# Side-chain recognition between a minibinder and a BrnT family toxin

A protein surface that mixes nonpolar side chains, charged groups and exposed backbone sets its partner a problem: to cover the hydrocarbon closely while compensating any polar group that it deprives of water. Here that surface belongs to a BrnT family toxin from Actinomycetes, possibly one domain of the full protein, and the partner is a helical minibinder of 91 residues. The structures and binding effects described, however plausible, are computed predictions and have not been measured.

Target sequence: MGYEWAPSLLDKLAGIEAYEVRQVLEEKRPRLPRPAVGGDGVQVLTVWGRTRAGRRLIVVLRPTDNDLDWLIVGAREMTADQAAEYDRWEADRG

Starting binder sequence: HKPTKKTTKRLLKAMQKHLKEITKVVKEKQKNIGKLSKKQKKILEEMKVLVKKLRKLVKEFKNGFNKDPLNVSENLAYQIRFIELKLVFGM

Structure prediction before any mutation:
């Protein structure tokens, strides 16, 4: 299972580095996938997780035409409420 | 990106392959259950439940493909991909 970047997304990640997104997706810290609907009304999957430095991100994924890969279509920091929800979930997972 | 019978069959084969690979990993974790912490055992039990759900959904997708390969459920495919990701993140 792999990850591909949506075209031009790397130029649009204000304040978030590509390596931070990869740390959330590919390293074995607790990762919480959640369904969502994107701004265009299309089903997406979000991944809530931490970077190696502890930064709390939500990465947005869409399936690719290749069913072995995911397309990374966005990333953002968690809001305070999201971070609190994630922290509670993470503590229960260990 | 309109589905064809060929591309949908390829998707079904990938689902079946992923299910087989994930099942193998979960079975290996079960064989080594004595090395797992209490929290890791709880995660393993959740993964076993998800594998059962994944198997049921893949069977349902296969049945739909056999009935009408040009009109398979996109929502079911999405649910399958979601459960696959949950399982990968648990391994």
């Amino acid at each position: 299972m792999g990850y591909e970047w949506a075209p031009s997304l790397l130029d649009k990640l204000a304040g978030i580095e590509a390596y931070e997104v990869r740390q959330v997706l590919e390293e074995k810290r607790p990762r919480l996938p959640r369904p969502a609907v994107g701004g265009d009304g299309v089903q997406v999957l979000t991944v809530w997780g931490r970077t190696r430095a502890g930064r709390r991100l939500i990465v947005v994924l869409r399936p690719t035409d290749n069913d072995l890969d995911w397309l990374i279509v966005g990333a953002r920091e968690m809001t305070a409420d999201q971070a609190a929800e994630y922290d509670r979930w993470e503590a229960d997972r260990g | 990106h309109k589905p064809t019978k060929k591309t949908t069959k390829r998707l079904l084969k990938a689902m079946q392959k992923h299910l087989k690979e994930i099942t193998k990993v979960v079975k290996e974790k079960q064989k080594n259950i004595g090395k797992l912490s209490k929290k890791q055992k709880k995660i393993l039990e959740e993964m076993k439940v998800l594998v059962k759900k994944l198997r049921k959904l893949v069977k349902e997708f296969k049945n739909g493909f056999n009935k009408d390969p040009l009109n398979v459920s996109e929502n079911l495919a999405y649910q399958i991909r979601f459960i696959e990701l949950k399982l990968v993140f648990g391994m």

In the starting model, the binder's third helix lies across the target's strands, meeting target residues that include Pro33, Pro35, Leu45, Val47 and Trp70. Its first helix touches target Leu68, and its second reaches target Arg93 and Gly94. Each mutant is made from, and compared with, the working design, meaning the best design up to that point.

Mutant 1. The pair p.Phe82Val and p.Gly90Asp is annotated as affinity-enhancing in the prediction. In the third helix, binder Phe82 lies against target Pro33, Pro35 and Leu45, whereas the smaller valine keeps only Leu45. Binder Gly90 has no steady partner, but aspartate forms a salt bridge with target Arg93. Binder Val88 leaves target Met1. The new charge pair may outweigh the lost packing, although neither mutation is tested alone. Both enter the working design.

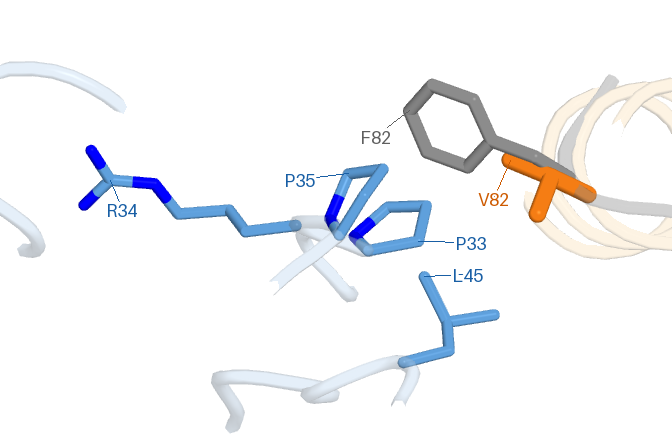
The site of p.Phe82Val, with the old side chain in gray, the new one in orange, and target Pro33, Arg34, Pro35 and Leu45 in blue. In every panel, a dashed line is a polar contact in that particular model; the discussion ignores those that don't recur across predictions.

Mutant 2. If p.Tyr78Leu is applied to the binder, predicted binding falls sharply. Binder Tyr78, in the third helix, rests against target Gln43 and Pro63 and hydrogen-bonds to the backbone of target Val44. With leucine, the binder cannot be placed reliably on the target. Leucine lacks both the flat ring and the hydroxyl, so this mutant alone does not show which matters. Tyrosine stays.

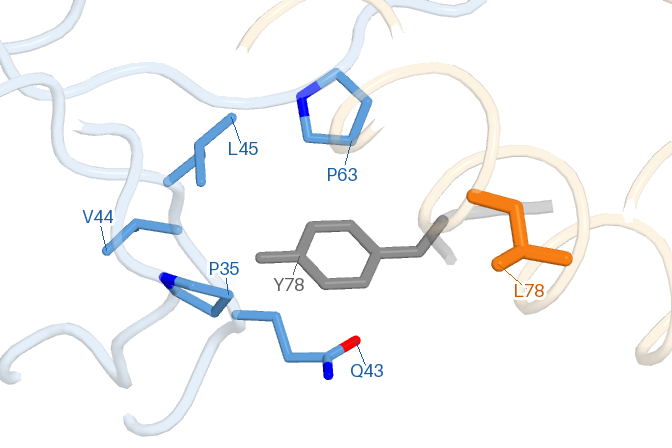
The p.Tyr78Leu mutant laid onto the earlier design's pose, beside target Gln43, Val44 and Pro63.

Mutant 3. What p.His1Ser and p.Lys86Glu do to modelled binding, relative to the working design, is essentially nothing. At the binder's amino terminus, His1 touches target Asp65, which serine only grazes. In the third helix, glutamate leans on target Pro33 as Lys86 does, suggesting that this contact uses the methylene groups common to both, whatever the charge. Neither mutation is kept.

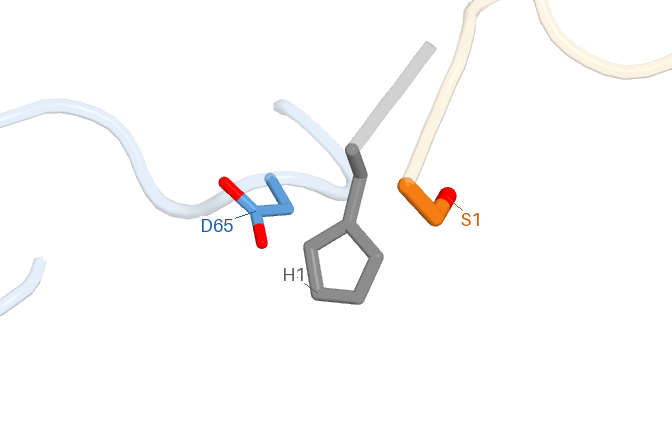
Binder mutation p.His1Ser beside target Asp65.

Mutant 4. The predicted annotation for p.Phe89Gln is strongly affinity-reducing. Binder Phe89, near the end of the third helix, packs against target Arg31, Pro33 and Val47, while its backbone hydrogen-bonds to Arg31. The mutant yields no dependable bound arrangement. A polar amide is probably a poor substitute for a ring against proline, valine and the aliphatic stem of arginine. The working design is unchanged.

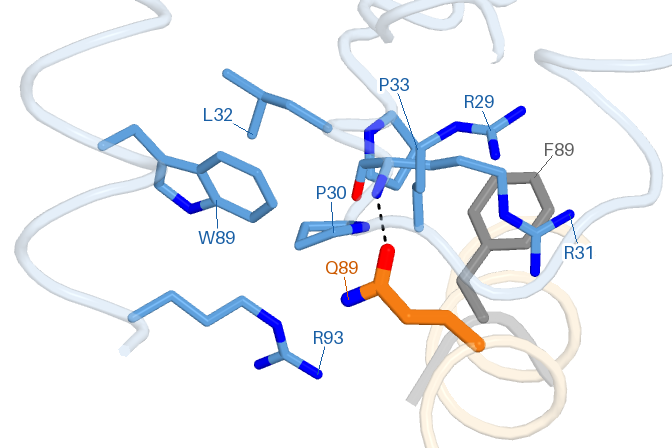
Binder mutation p.Phe89Gln with target Arg31, Leu32, Pro33 and Arg93.

Mutant 5. If p.Tyr78Phe is applied, binding is expected to go up. Removing the hydroxyl gives up the hydrogen bond to the backbone of target Val44, yet the ring now meets target Val44 and Leu45 as well as Gln43 and Pro63. Binder Val82 also gains target Pro35. Read alongside the leucine mutant, this suggests that the ring is what counts, and that the hydroxyl may not repay the cost of leaving water. Phe78 is carried forward.

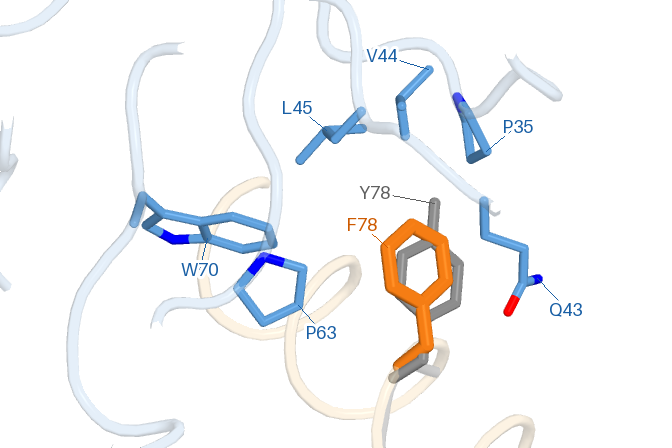
Binder mutation p.Tyr78Phe among target Gln43, Val44, Leu45 and Pro63.

Mutant 6. What p.Asn75Tyr and p.Val82Met together do to predicted binding is reduce it greatly. In the third helix, binder Asn75 hydrogen-bonds to target Gln43, and binder Val82 sits against target Pro35 and Leu45. Both replacements are larger, and no credible complex emerges. Crowding is a plausible cause, but this pair cannot locate it. Both mutations are set aside.

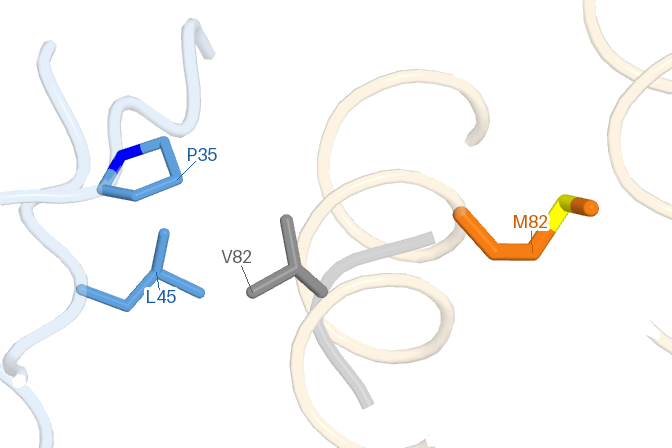
The mutant containing p.Val82Met laid onto the earlier design's pose, with target Pro35 and Leu45.

Mutant 7. For p.Leu85Tyr with p.Asp90Gln, the computed annotation is affinity-reducing. Binder Leu85, in the third helix, contacts target Met1 and Trp70; tyrosine adds target Tyr3, Arg31, Pro33, Leu45 and Val47, and binder Val88 regains Met1. However, target Arg93 loses its salt bridges to binder positions 90 and 46, binder Lys39 leaves target Gly94, and binder Phe89 loses its backbone hydrogen bond. The bulky ring may displace its neighbours, the missing charge may be costly, or both. Neither mutation is retained.

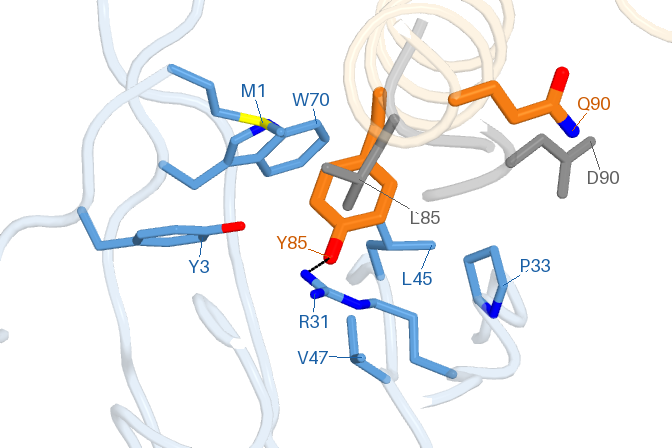
Binder mutations p.Leu85Tyr and p.Asp90Gln, with target Met1, Tyr3, Pro33, Leu45 and Trp70.

Mutant 8. If p.Phe89Val is applied, modelled binding goes down. Valine preserves the backbone hydrogen bond to target Arg31 and the packing against target Arg31 and Pro33, but falls short of Val47. New contacts from binder Leu85 to target Leu45 and from binder Val88 to target Met1 do not make up the difference. Nonpolar character alone thus seems insufficient without the reach of the ring. Phe89 stays.

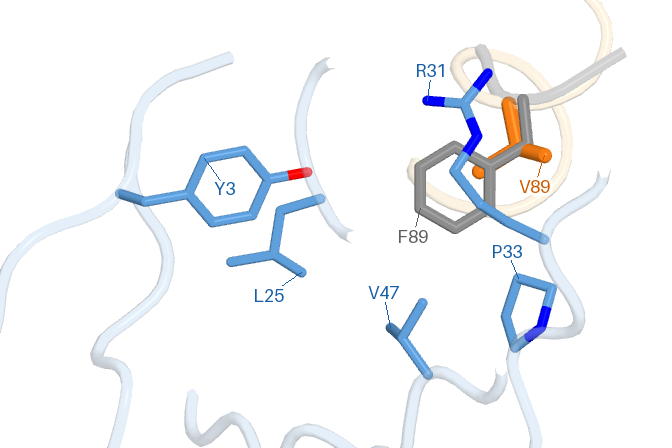
Binder mutation p.Phe89Val with target Arg31, Pro33 and Val47.

Mutant 9. The predicted effect of p.Thr7Gln and p.Leu85Val is to improve binding over the working design. Binder position 7, in the first helix, has no lasting target contact with either side chain. Val85 keeps target Met1 and Trp70 and adds Pro33 and Leu45, while binder Phe78 gains target Trp70 and binder Val88 gains target Met1. Backbone hydrogen bonds from binder Phe89 to target Arg31 and from binder Met91 to target Lys28 disappear. A shorter side chain may let the helix settle closer, although its contribution is not isolated. Both mutations are adopted.

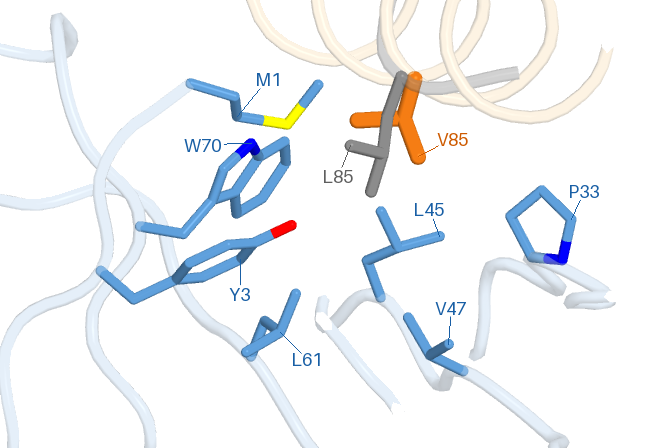
Binder mutation p.Leu85Val among target Met1, Pro33, Leu45 and Trp70.

Mutant 10. The pair p.Val85Pro and p.Met91Ala is predicted to be strongly affinity-reducing. Proline retains target Met1, Leu45 and Trp70 but loses Pro33, and the binder's last residue has no steady contact before or after. In the first helix, binder Arg10 gains a salt bridge to target Asp67, binder Leu11 leaves that residue, and binder His18 meets target Leu68. These modest shifts hardly explain so large a loss; proline, lacking an amide hydrogen, probably disturbs the third helix. The pair is dropped.

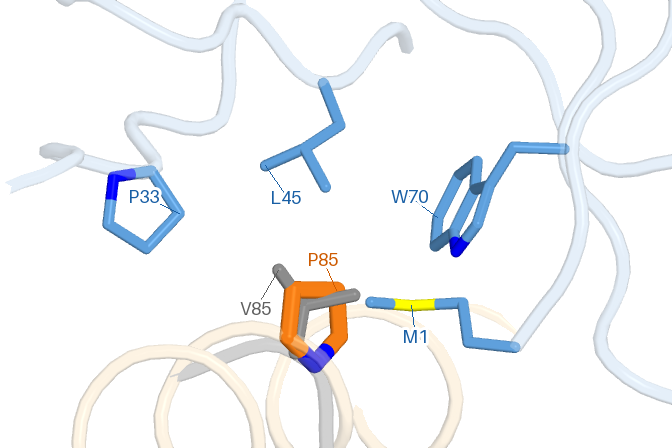
Binder mutation p.Val85Pro among target Met1, Pro33, Leu45 and Trp70.

Mutant 11. If p.Gly64Ala and p.Asn75Thr are applied, computed binding stays flat. Binder position 64, in the second helix, makes no persistent target contact in either form. Threonine at 75 gives up the hydrogen bond to target Gln43 and scarcely reaches that residue. The bond appears to be worth little, perhaps because water can replace it. Neither mutation is carried forward.

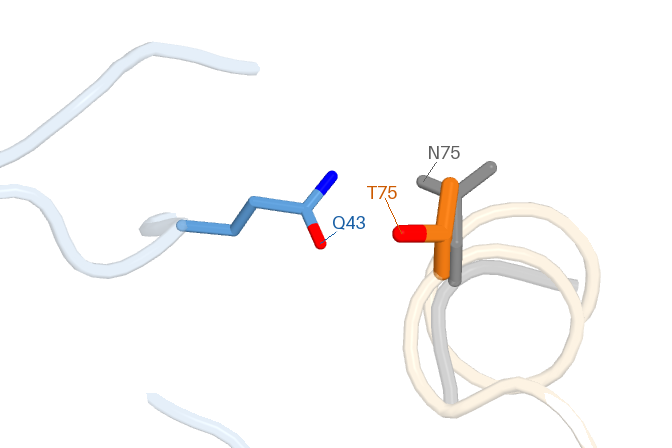
Binder mutation p.Asn75Thr beside target Gln43.

Mutant 12. What p.Glu46Asp and p.Phe89Lys do to expected binding is reduce it severely. Binder Glu46, in the second helix, pairs with target Arg93, and binder Phe89 covers target Arg31, Pro33 and Val47. The mutant has no trustworthy docked structure. Aspartate shortens the reach of the acid, while lysine brings positive charge to a largely nonpolar patch beside an arginine. Earlier mutants make position 89 the likelier cause, without clearing position 46. Both are discarded.

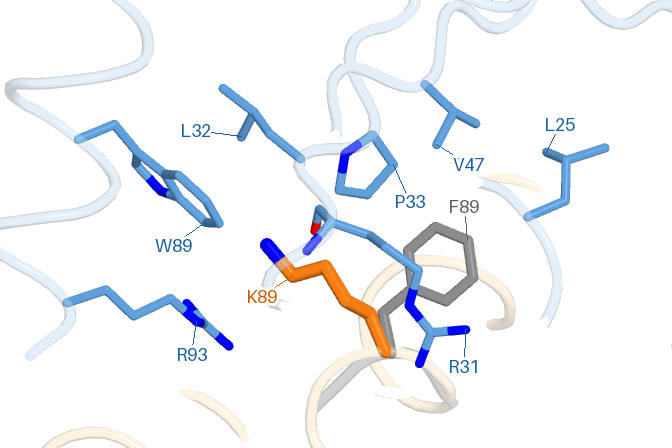
The mutant containing p.Phe89Lys laid onto the earlier design's pose, with target Arg31, Pro33, Val47 and Arg93.

Mutant 13. The predicted annotation for p.Arg81His is affinity-reducing. From the third helix, binder Arg81 lies along target Pro63, Asp67, Leu68 and Trp70 and hydrogen-bonds to the backbone of target Asp67, Leu68 and Asp69. Histidine keeps only the Trp70 contact. Arginine's long stem and guanidinium group can serve several loop carbonyls at once, which a short imidazole apparently cannot. Arg81 remains.

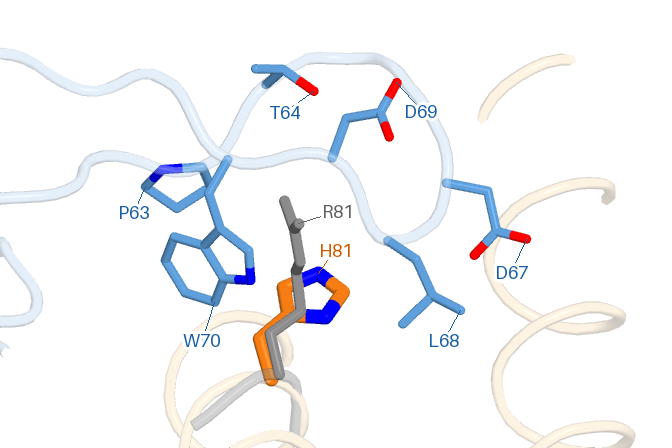
Binder mutation p.Arg81His with target Pro63, Asp67, Leu68, Asp69 and Trp70.

Mutant 14. If p.Asn75Gln is applied, predicted binding holds about level. Glutamine carries the same amide as asparagine, one methylene farther out, and maintains the hydrogen bond to target Gln43. The site seems to accommodate this flexible extension without rewarding it. The working design keeps Asn75.

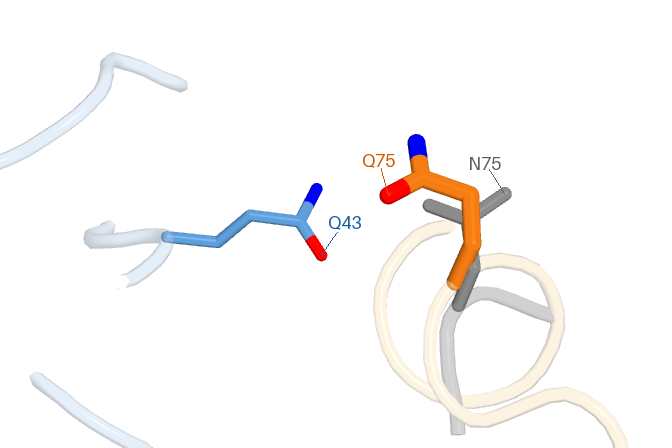
Binder mutation p.Asn75Gln beside target Gln43.

Mutant 15. What p.Asn75Tyr alone does to modelled binding is reduce it greatly. The amide that bonds to target Gln43 is gone, and the binder's placement becomes uncertain. Since threonine forfeits that bond with little consequence, the bulk and rigidity of the ring are the more probable cause. This mutation could by itself account for mutant 6, leaving methionine at binder position 82 unjudged. It is not kept.

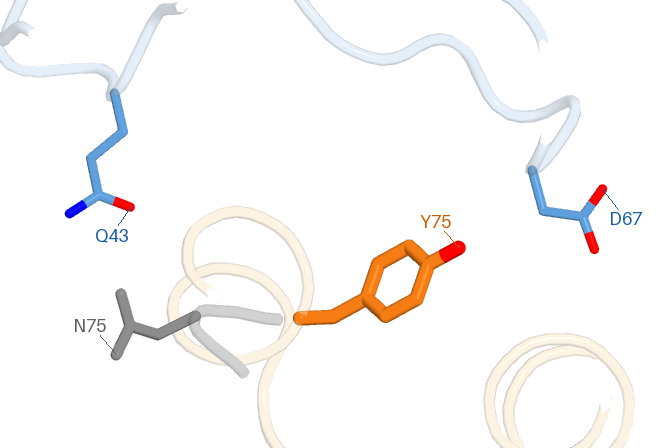
The p.Asn75Tyr site with target Gln43 and Asp67.

Mutant 16. For p.Lys42His with p.Phe89Gln, the computed annotation is strongly affinity-reducing. In the second helix, histidine loses the salt bridge that binder Lys42 makes with target Asp92. Binder Gln89 touches target Arg31 and hydrogen-bonds to its backbone, but abandons target Pro33 and Val47. Binder Ile43 also leaves target Arg93, and binder Val85 leaves target Leu45. Because p.Phe89Gln alone is very damaging in mutant 4, the cost of the lost salt bridge cannot be judged. Neither mutation is adopted.

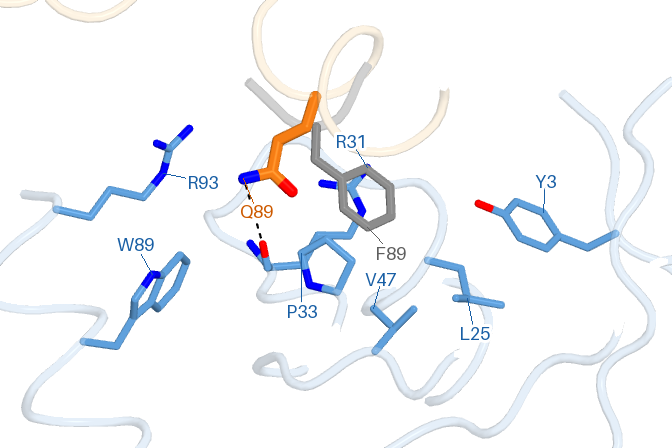
Binder mutation p.Phe89Gln with target Leu25, Arg31, Pro33 and Val47.

Mutant 17. If p.Asn75Ser and p.Phe89Trp are applied, binding is expected to go down. Serine only brushes target Gln43. Tryptophan keeps target Arg31, Pro33 and Val47 and adds Met1, so the contacts offer no clear explanation. Given the tolerance for threonine at binder position 75, an oversized indole at 89 is a reasonable but unproven inference. The working design stands.

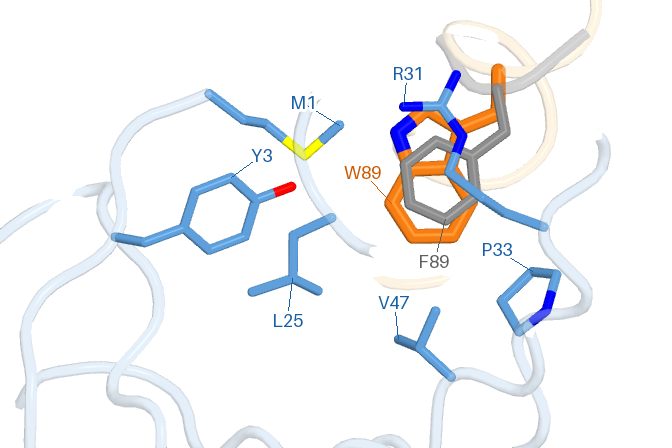
Binder mutation p.Phe89Trp with target Met1, Arg31, Pro33 and Val47.

Mutant 18. What p.Glu84Ile does to predicted binding is improve it. Binder Glu84, in the third helix, has no steady partner on the target, whereas isoleucine rests against target Leu68. Binder Leu11 and His18 join it there from the first helix, and binder Arg81 gains a hydrogen bond to the backbone of target Thr64. Exchanging a carboxylate for hydrocarbon plausibly completes a nonpolar enclosure around this loop leucine. Ile84 is retained.

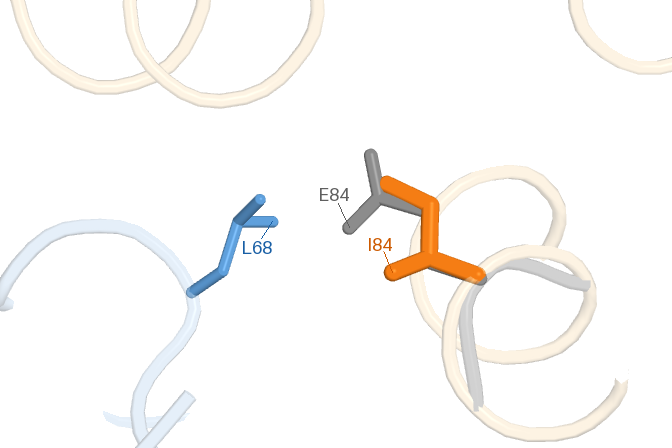
Binder mutation p.Glu84Ile beside target Leu68.

The best design overall is mutant 18, which carries p.Thr7Gln, p.Tyr78Phe, p.Phe82Val, p.Glu84Ile, p.Leu85Val and p.Gly90Asp. It is predicted to bind far better than the starting design, and its interface is modelled with confidence.

Final binder sequence: HKPTKKQTKRLLKAMQKHLKEITKVVKEKQKNIGKLSKKQKKILEEMKVLVKKLRKLVKEFKNGFNKDPLNVSENLAFQIRVIIVKLVFDM

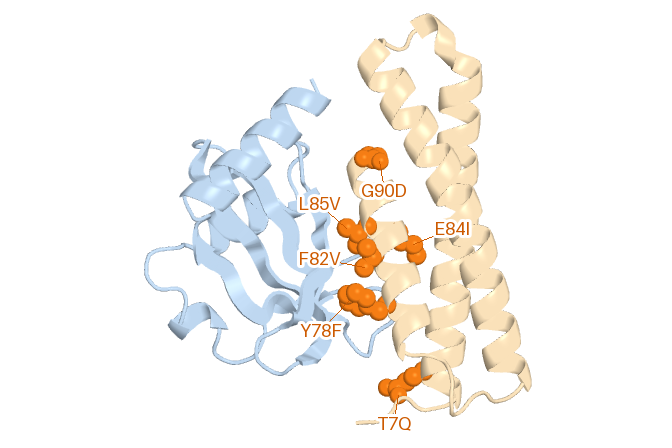
The whole final complex, with the target in pale blue, the binder in pale orange, and side chains that differ from the start as orange spheres.

The predictions favor a binder whose third helix presents a closely fitted nonpolar face to the target's strands. Phenylalanine is preferred at binder position 78, against target Gln43, Val44, Pro63 and Trp70, and at binder position 89, against target Arg31, Pro33 and Val47. Between these rings, the favored designs carry compact valines at 82 and 85, although each arrives with a second mutation. Around this core, binder Arg81 donates hydrogen bonds to the target's loop backbone, binder Ile84 covers target Leu68 with help from the first helix, and binder Asp90 offers a negative charge to target Arg93.

The predictions disfavor leucine at binder position 78, histidine at 81, and a small or polar side chain at 89. Position 75 tolerates modest polar residues but not tyrosine. Paired mutations also argue, less directly, against tyrosine or proline at 85 and tryptophan at 89. On this surface, modelled binding appears to depend more on a side chain of suitable size and chemistry at each position than on added bulk or the preservation of every hydrogen bond.